# Nanobody design against an S4 domain-containing protein

A valine on one of the target's strands touched all three binding loops (CDRs) of the starting nanobody. The target was an RNA-binding S4 domain-containing protein from Alphaproteobacteria. Every structure here was computed, as was every verdict on binding, and nothing was measured.

Target sequence: MRLDKWLFYSRFFNTRAKSSEACSSGNILVNKIKKYNSSYNVSINDIITLAKDQKVNIVKILKLPKNRISPKDTKLTYEQIK

Starting nanobody: DVQLVESGGGLVQPGGSLRLSCAASGRSISTDVVGWFRQAPGKAREFVVAIFGSVPLGDAVSLEGRFTISRDNAKNTVYLQINSLRPEDTAVYYCASLEVLYTVDAYKPEEYDYWGQGTLVTVSS

Predicted complex (target, then binder):
């Protein structure tokens, strides 16, 4: 599944364009490596690092959703690493 | 395995500007959180601002937007632009880096693994 699509469907960004821009700006790590290419294919158990809510968040992909998740269900697609 | 060296401090007049540099060696800090802290004489160390990627992390409202963080990954360096300097900004300014292995609050100095020796900023009164 495309990285920018996963970020958008999981509601880390408000638009697909903002998700893609976050990648190209060097603001997304997949498995500790910057992924500038927003079309990079992510899989279940991949580790995503990004800034959200004034924190740097590390999350593990739990699901590859087929459409954008509702705001109340976003944590079904990932597990936060504490 | 990271060494941080701050530079750019000095004596400035009120209303002036300075750009502090934090040069890293040993490894790339491009995937680290890099933060700026300051400590005025007789006071506790205070969080100023941090950066992850190109995203600033911090409370710019409490500092009235006078502090701007940026980075140049080609030089392995992070910058702090300080504008409209006031006597209250007189402090030793420290940069610190944090390899992000878990979800972190950038405000907390105890989260940071590596620290520079600091650079003194003195704003004349």
């Amino acid at each position: 599944m495309r990285l920018d699509k996963w970020l958008f469907y999981s509601r880390f960004f408000n638009t697909r364009a903002k998700s893609s821009e976050a990648c190209s700006s060097g603001n997304i790590l997949v498995n500790k490596i910057k992924k500038y290419n927003s079309s990079y294919n992510v899989s279940i158990n991949d580790i995503i690092t990004l800034a959200k809510d004034q924190k740097v968040n590390i999350v593990k992909i739990l699901k590859l959703p087929k459409n954008r998740i509702s705001p109340k269900d976003t944590k079904l697609t990932y597990e936060q690493i504490k | 395995d990271v060494q941080l060296v701050e530079s750019g401090g000095g004596l400035v007049q009120p209303g002036g500007s300075l750009r502090l540099s934090c040069a890293a060696s040993g490894r790339s800090i491009s995937t680290d959180v890099v933060g700026w802290f300051r400590q005025a004489p007789g006071k506790a160390r205070e969080f100023v601002v941090a950066i992850f990627g190109s995203v600033p992390l911090g409370d710019a409202v409490s500092l009235e937007g006078r502090f701007t963080i940026s980075r140049d990954n080609a030089k392995n360096t992070v910058y702090l632009q300080i504008n409209s300097l006031r006597p209250e900004d007189t402090a030793v300014y420290y940069c610190a880096s944090l390899e992000v292995l878990y979800t972190v609050d950038a405000y907390k100095p105890e989260e940071y693994d590596y620290w520079g020796q600091g650079t003194l900023v003195t704003v004349s009164s």

Numbering runs sequentially along each chain, without an antibody scheme. Residues belong to the nanobody unless assigned to the target.

Design 1. The changes p.Val33Ile, p.Gly53Ser and p.Val100Ile came together. Val33 (CDR1) and Val100 (CDR3) had rested against target Val56, with Val100 also meeting target Ile58, while Gly53 (CDR2) grazed target Gly26 and Asn27. The set was predicted to be damaging. Both isoleucines kept the packing, Ile100 added target Thr49, and Ser53 hydrogen-bonded to target Gly26 and Lys34. These added contacts did not explain the setback.

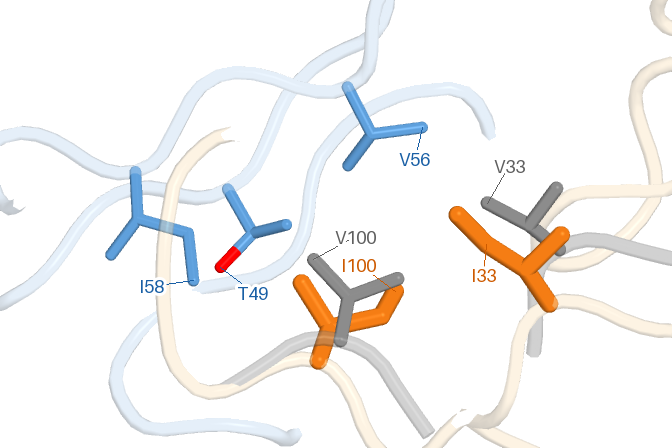
Changes p.Val100Ile and p.Val33Ile by target Thr49, Val56 and Ile58, with old side chains gray, new ones orange and target residues blue. Each close-up shows one of several predicted models, with close polar atoms joined by dashes; some don't hold up in repeat predictions, and the text doesn't count them.

Design 2. In CDR3, p.Thr103Glu replaced a threonine that packed against target Asn57 and Gln80 and hydrogen-bonded to the backbone of target Ile58 and Ile81. The result was a poorer predicted binder. Glu103 formed a salt bridge with target Lys55, which apparently could not repay the lost hydrogen bonds.

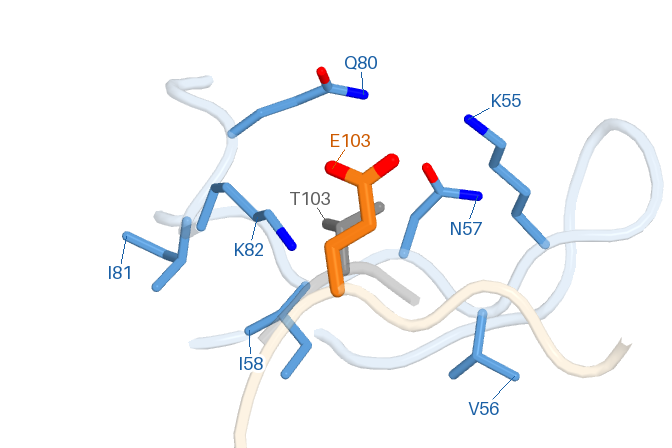
Change p.Thr103Glu with target Lys55, Ile58 and Ile81.

Design 3. This design combined p.Gly53Arg, p.Gly58Phe and p.Val104Ile. Gly53 had made little contact, while the backbones of Gly58 and Val104 hydrogen-bonded to target Gln54 and Val56, respectively. Together the changes were predicted to be damaging. No reliable placement on the target emerged, so crowding by the larger side chains was only a guess.

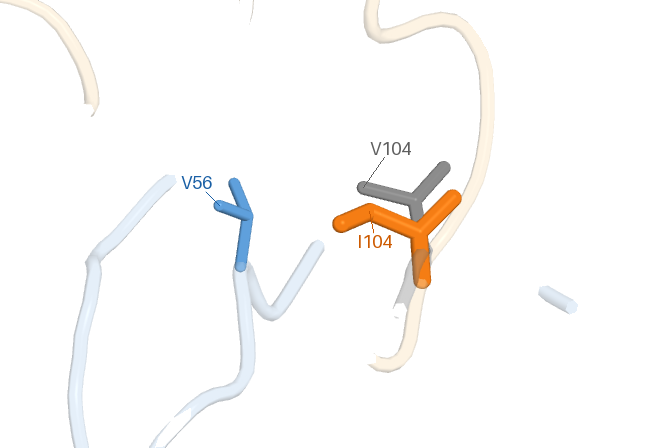
Change p.Val104Ile beside target Val56.

Design 4. The single change p.Gly53Leu added a side chain where glycine had skimmed target Gly26 and Asn27. It was predicted to be advantageous and gave the new working design. Leu53 lay against target Asn27 and Leu29. Covering this partly nonpolar surface probably outweighed the loss of Ser54's side-chain hydrogen bond and one Thr31 contact.

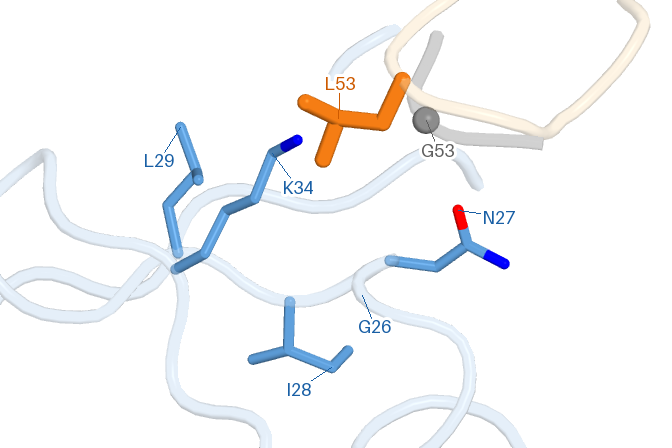
Change p.Gly53Leu with target Asn27, Leu29 and Lys34.

Design 5. With p.Gly58Ser, CDR2 lost a glycine whose backbone hydrogen-bonded to target Gln54. The change was predicted to be tolerated, without a gain, and was not kept. Ser58 made the same bond, which needed no particular side chain.

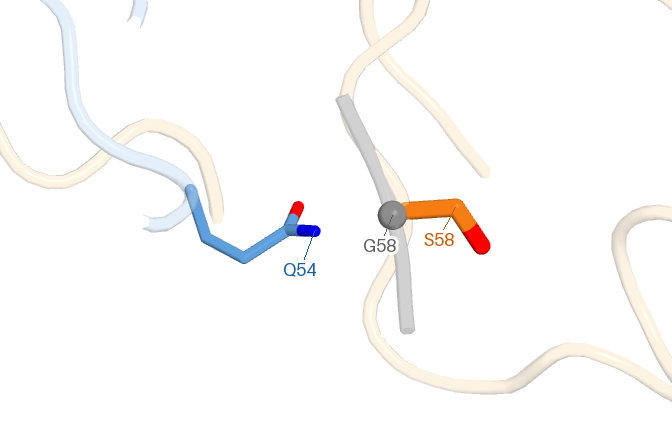
Change p.Gly58Ser beside target Gln54.

Design 6. CDR3 received p.Val100Pro, p.Thr103Glu and p.Tyr107Gly. Val100 had touched target Val56 and Ile58, Thr103 had bonded to the backbone of target Ile58 and Ile81, and Tyr107 had no lasting contact. This better predicted binder became the working design. Pro100 stayed on target Val56, while Glu103 formed salt bridges with target Lys55 and Lys82 and kept the backbone bond to target Ile81. Asp105 lost its own bridge to target Lys55. Since the glutamate alone had fared worse in design 2, the accompanying changes may have reshaped the loop to suit it.

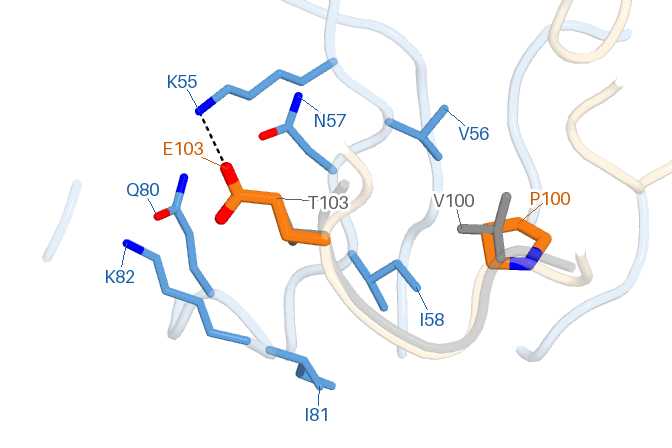
Changes p.Thr103Glu and p.Val100Pro with target Lys55, Val56, Ile81 and Lys82.

Design 7. The changes were p.Thr31Ser, p.Pro100Lys and p.Val104Ala. Thr31 had leaned on target Leu29 and Pro100 on target Val56, whose backbone paired with that of Val104. A far poorer predicted binder resulted. All three contacts faded, as did the packing of Val33 on target Val56 and Phe52 on target Leu29. Smaller side chains and a charge beside the nonpolar patch may each have contributed.

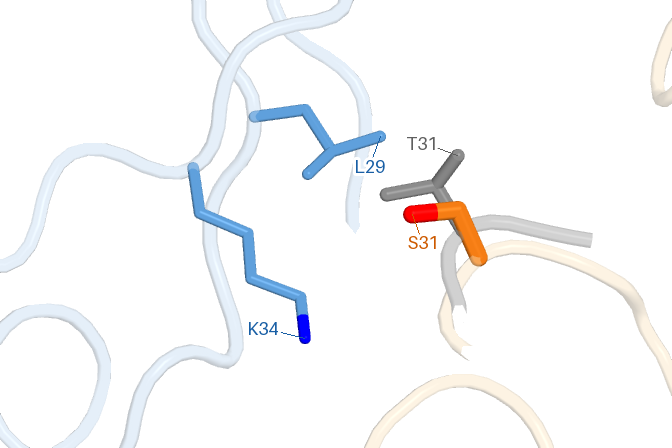
Change p.Thr31Ser with target Leu29 and Lys34.

Design 8. In CDR2, p.Ser54Thr altered a residue whose backbone hydrogen-bonded to target Asn27. The prediction was that it would be tolerated, and the working design stayed as it was. Thr54 added packing and a side-chain hydrogen bond to the same asparagine, evidently worth little on their own.

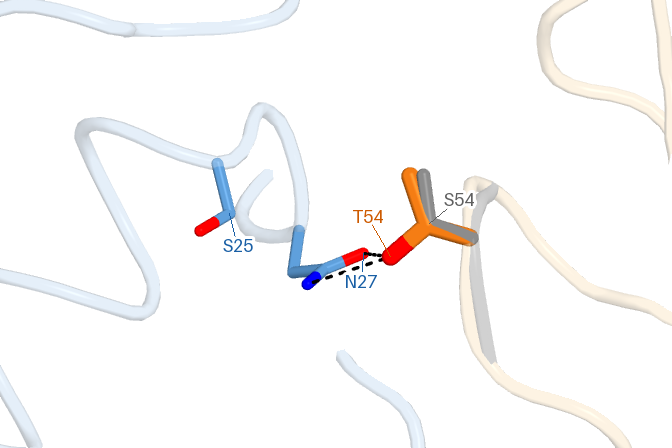
Change p.Ser54Thr with target Ser25 and Asn27.

Design 9. Here p.Gly58Ser joined p.Leu101Pro and p.Tyr102Asn. Gly58 had bonded to target Gln54, Leu101 had only brushed the target, and Tyr102 had lain against target Ile81 and Lys82. The combination was predicted to be severely damaging. Pro101 reached target Lys32 and Ile58, but Asn102 held nothing, Ser58 lost the backbone bond, and Val33 and Pro100 left target Val56. As Ser58 alone had been neutral, the missing ring or a proline-distorted CDR3 seemed the likelier cause.

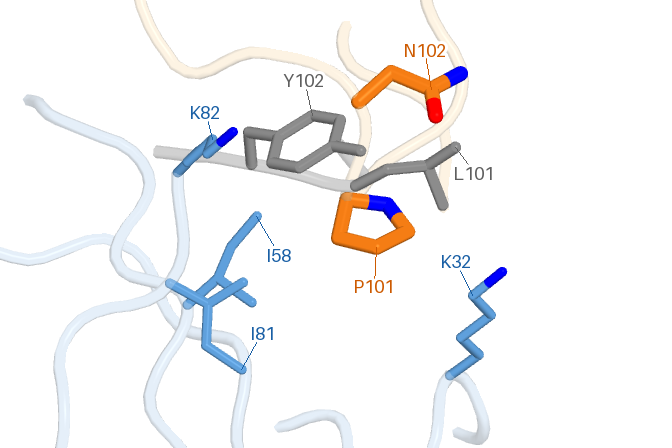
Changes p.Leu101Pro and p.Tyr102Asn with target Lys32, Ile58, Ile81 and Lys82.

Design 10. The change p.Leu53Ser removed a leucine that by then packed against target Asn27, Leu29 and Lys34. This alone made a much poorer predicted binder. Ser53 hydrogen-bonded to target Gly26 and Asn27 but reached neither target Leu29 nor Lys34. As with glycine, the likely shortcoming was too little nonpolar bulk.

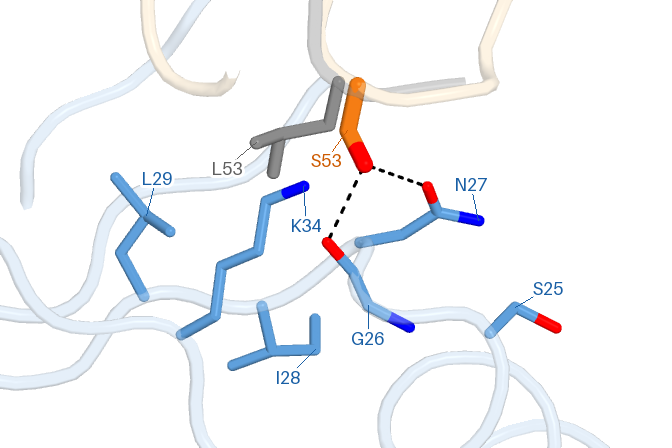
Change p.Leu53Ser with target Gly26, Asn27, Leu29 and Lys34.

Design 11. This design carried p.Ser30Asp, p.Ser54Thr and p.Leu98Val. Ser30 had sat loosely by target Lys34, Ser54's backbone had bonded to target Asn27, and Leu98 had no steady contact. Predicted to be advantageous, all three were carried forward. Thr54 added a hydrogen bond to target Asn27, and Asp105 settled against target Lys55. Asp30 barely met target Lys34, though their opposite charges may have helped. The contacts left the gain largely unexplained.

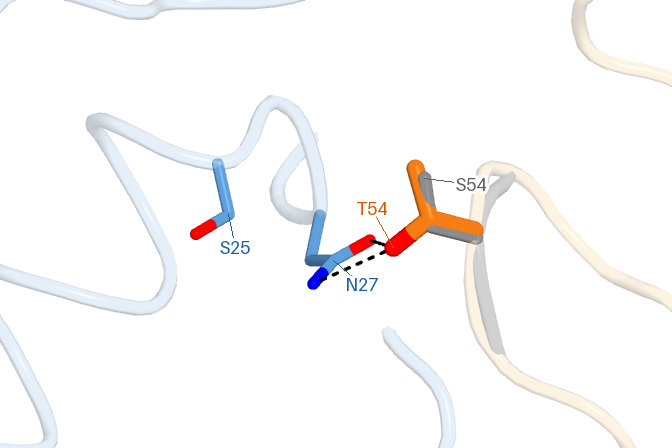
Change p.Ser54Thr with target Ser25 and Asn27.

Design 12. In CDR3, p.Pro109Glu replaced a proline with no stable hold on the target. It was predicted to be tolerated but no better, and was set aside. Glu109 also stayed clear of the target, which probably explained the lack of effect.

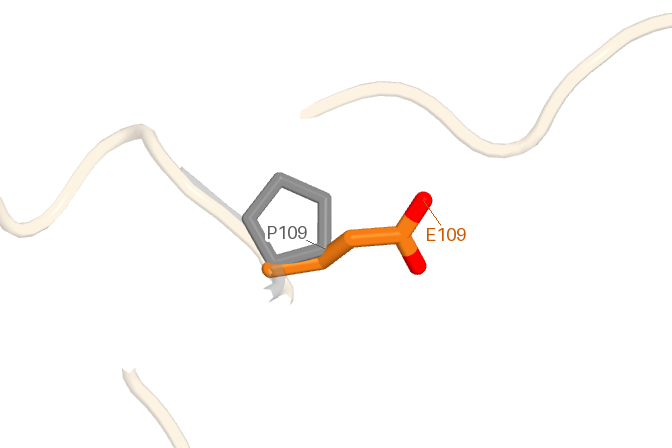
Change p.Pro109Glu, with no target residue near enough to draw.

Design 13. The changes were p.Gly58Tyr, p.Pro100Gly and p.Asp105Ser. Gly58 had bonded to target Gln54, while Pro100 and Asp105 had rested on target Val56 and Lys55, respectively. The predicted damage was large. Tyr58 kept the backbone bond, but Gly100 scarcely touched the target and Ser105 lost contact. A floppier CDR3 and one fewer acid near the lysine were plausible causes, though neither was isolated.

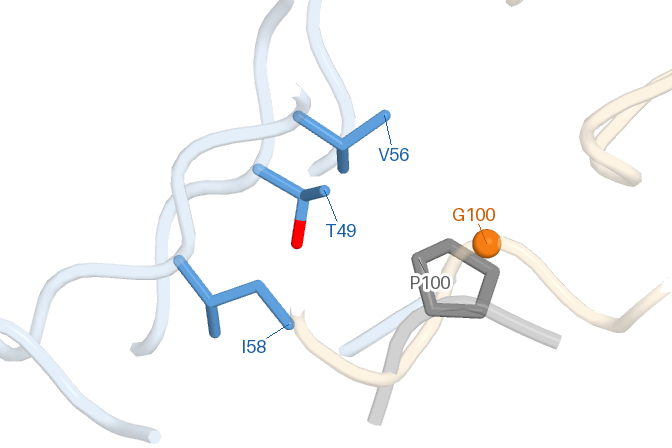
Change p.Pro100Gly with target Thr49, Val56 and Ile58.

Design 14. This design brought together p.Thr54Asn, p.Asp105Glu, p.Pro109Glu and p.Glu111Asp. Thr54 had hydrogen-bonded to target Asn27 and Asp105 had lain against target Lys55, while the other two had no steady partners. The outcome was a better predicted binder, adopted as the working design. Asn54 kept the backbone bond to target Asn27 and reached the backbone of target Ser25. Glu105 stayed on target Lys55, and Ala106 gained a backbone bond with target Gln54. The new bonds may have secured both loops, but no single change could be credited.

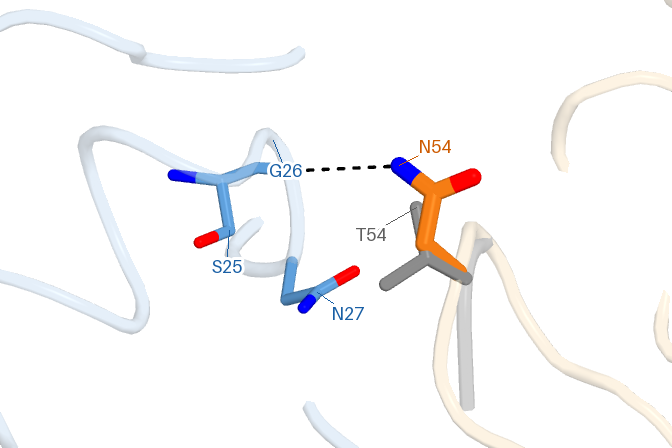
Change p.Thr54Asn with target Ser25, Gly26 and Asn27.

Design 15. Each CDR received one change: p.Asp30Gly, p.Phe52Leu and p.Glu103Asp. Asp30 by then formed a salt bridge with target Lys34, and Phe52 covered target Leu29, Thr49, Leu50 and Val56. Glu103 bonded to target Lys55, Gln80 and Ile81. The trio was predicted to be highly damaging. Gly30 lost the bridge, Leu52 met target Ala51 but left target Leu29 and Thr49, and Asp103 merely rested on target Lys82. The shorter side chains probably could not span the same surface.

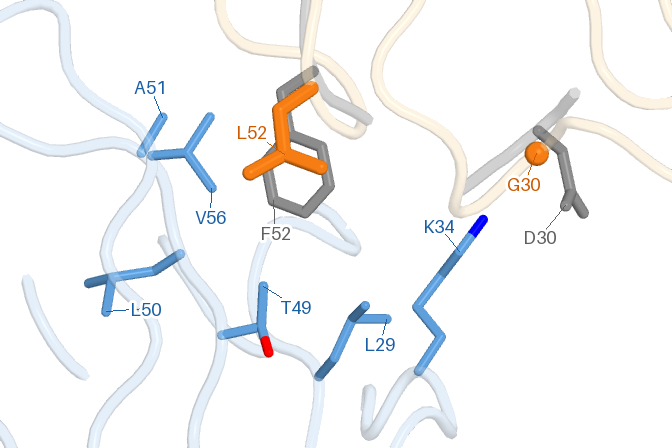
Changes p.Phe52Leu and p.Asp30Gly with target Leu29, Lys34, Thr49, Leu50 and Val56.

Design 16. The changes were p.Leu53Gln, p.Glu103Phe and p.Ala106Asn. Leu53 had packed against target Asn27, Leu29 and Lys34, Glu103 had bonded to target Lys55, Gln80 and Ile81, and Ala106 had paired with the backbone of target Gln54. This was a far poorer predicted binder. Gln53 hydrogen-bonded to target Lys34 but left target Leu29, Phe103 touched only target Val56, and Asn106 lost its pairing. Putting a polar group on a nonpolar patch and a ring in place of a salt bridge may both have hurt.

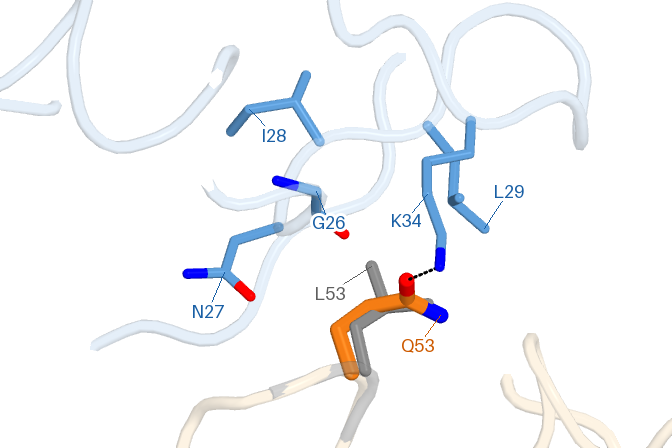
Change p.Leu53Gln with target Asn27, Leu29 and Lys34.

Design 14 was the best overall, a far better predicted binder than the start, with a confidently modelled interface.

Final nanobody: DVQLVESGGGLVQPGGSLRLSCAASGRSIDTDVVGWFRQAPGKAREFVVAIFLNVPLGDAVSLEGRFTISRDNAKNTVYLQINSLRPEDTAVYYCASVEPLYEVEAGKEEDYDYWGQGTLVTVSS

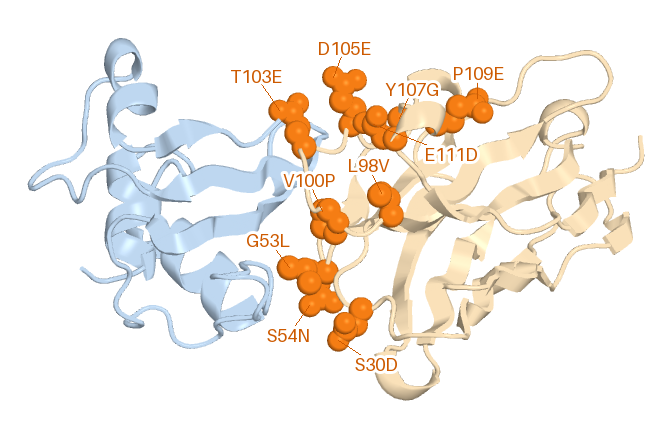
The final complex, with the target pale blue, the nanobody pale orange and side chains that differ from the start as orange spheres.

The predictions favored nonpolar cover over target Leu29 and Val56, supplied by Thr31, Val33, Phe52, Leu53 and Pro100, with Tyr102 against target Ile81 and Lys82. Leucine at 53 had the clearest support from single changes. Acids accompanied the best design near the target's lysines, with Asp30 at Lys34 and Glu103 and Glu105 at Lys55, although Glu103 was favored only alongside other CDR3 changes. Backbone hydrogen bonds from positions 54, 58, 103, 104 and 106 completed the interface.

The predictions argued against small or polar residues at 53. Less directly, since the changes came in groups, they disfavored glycine or lysine at 100, losing the rings at 52 and 102, and shortening or removing the acid at 103.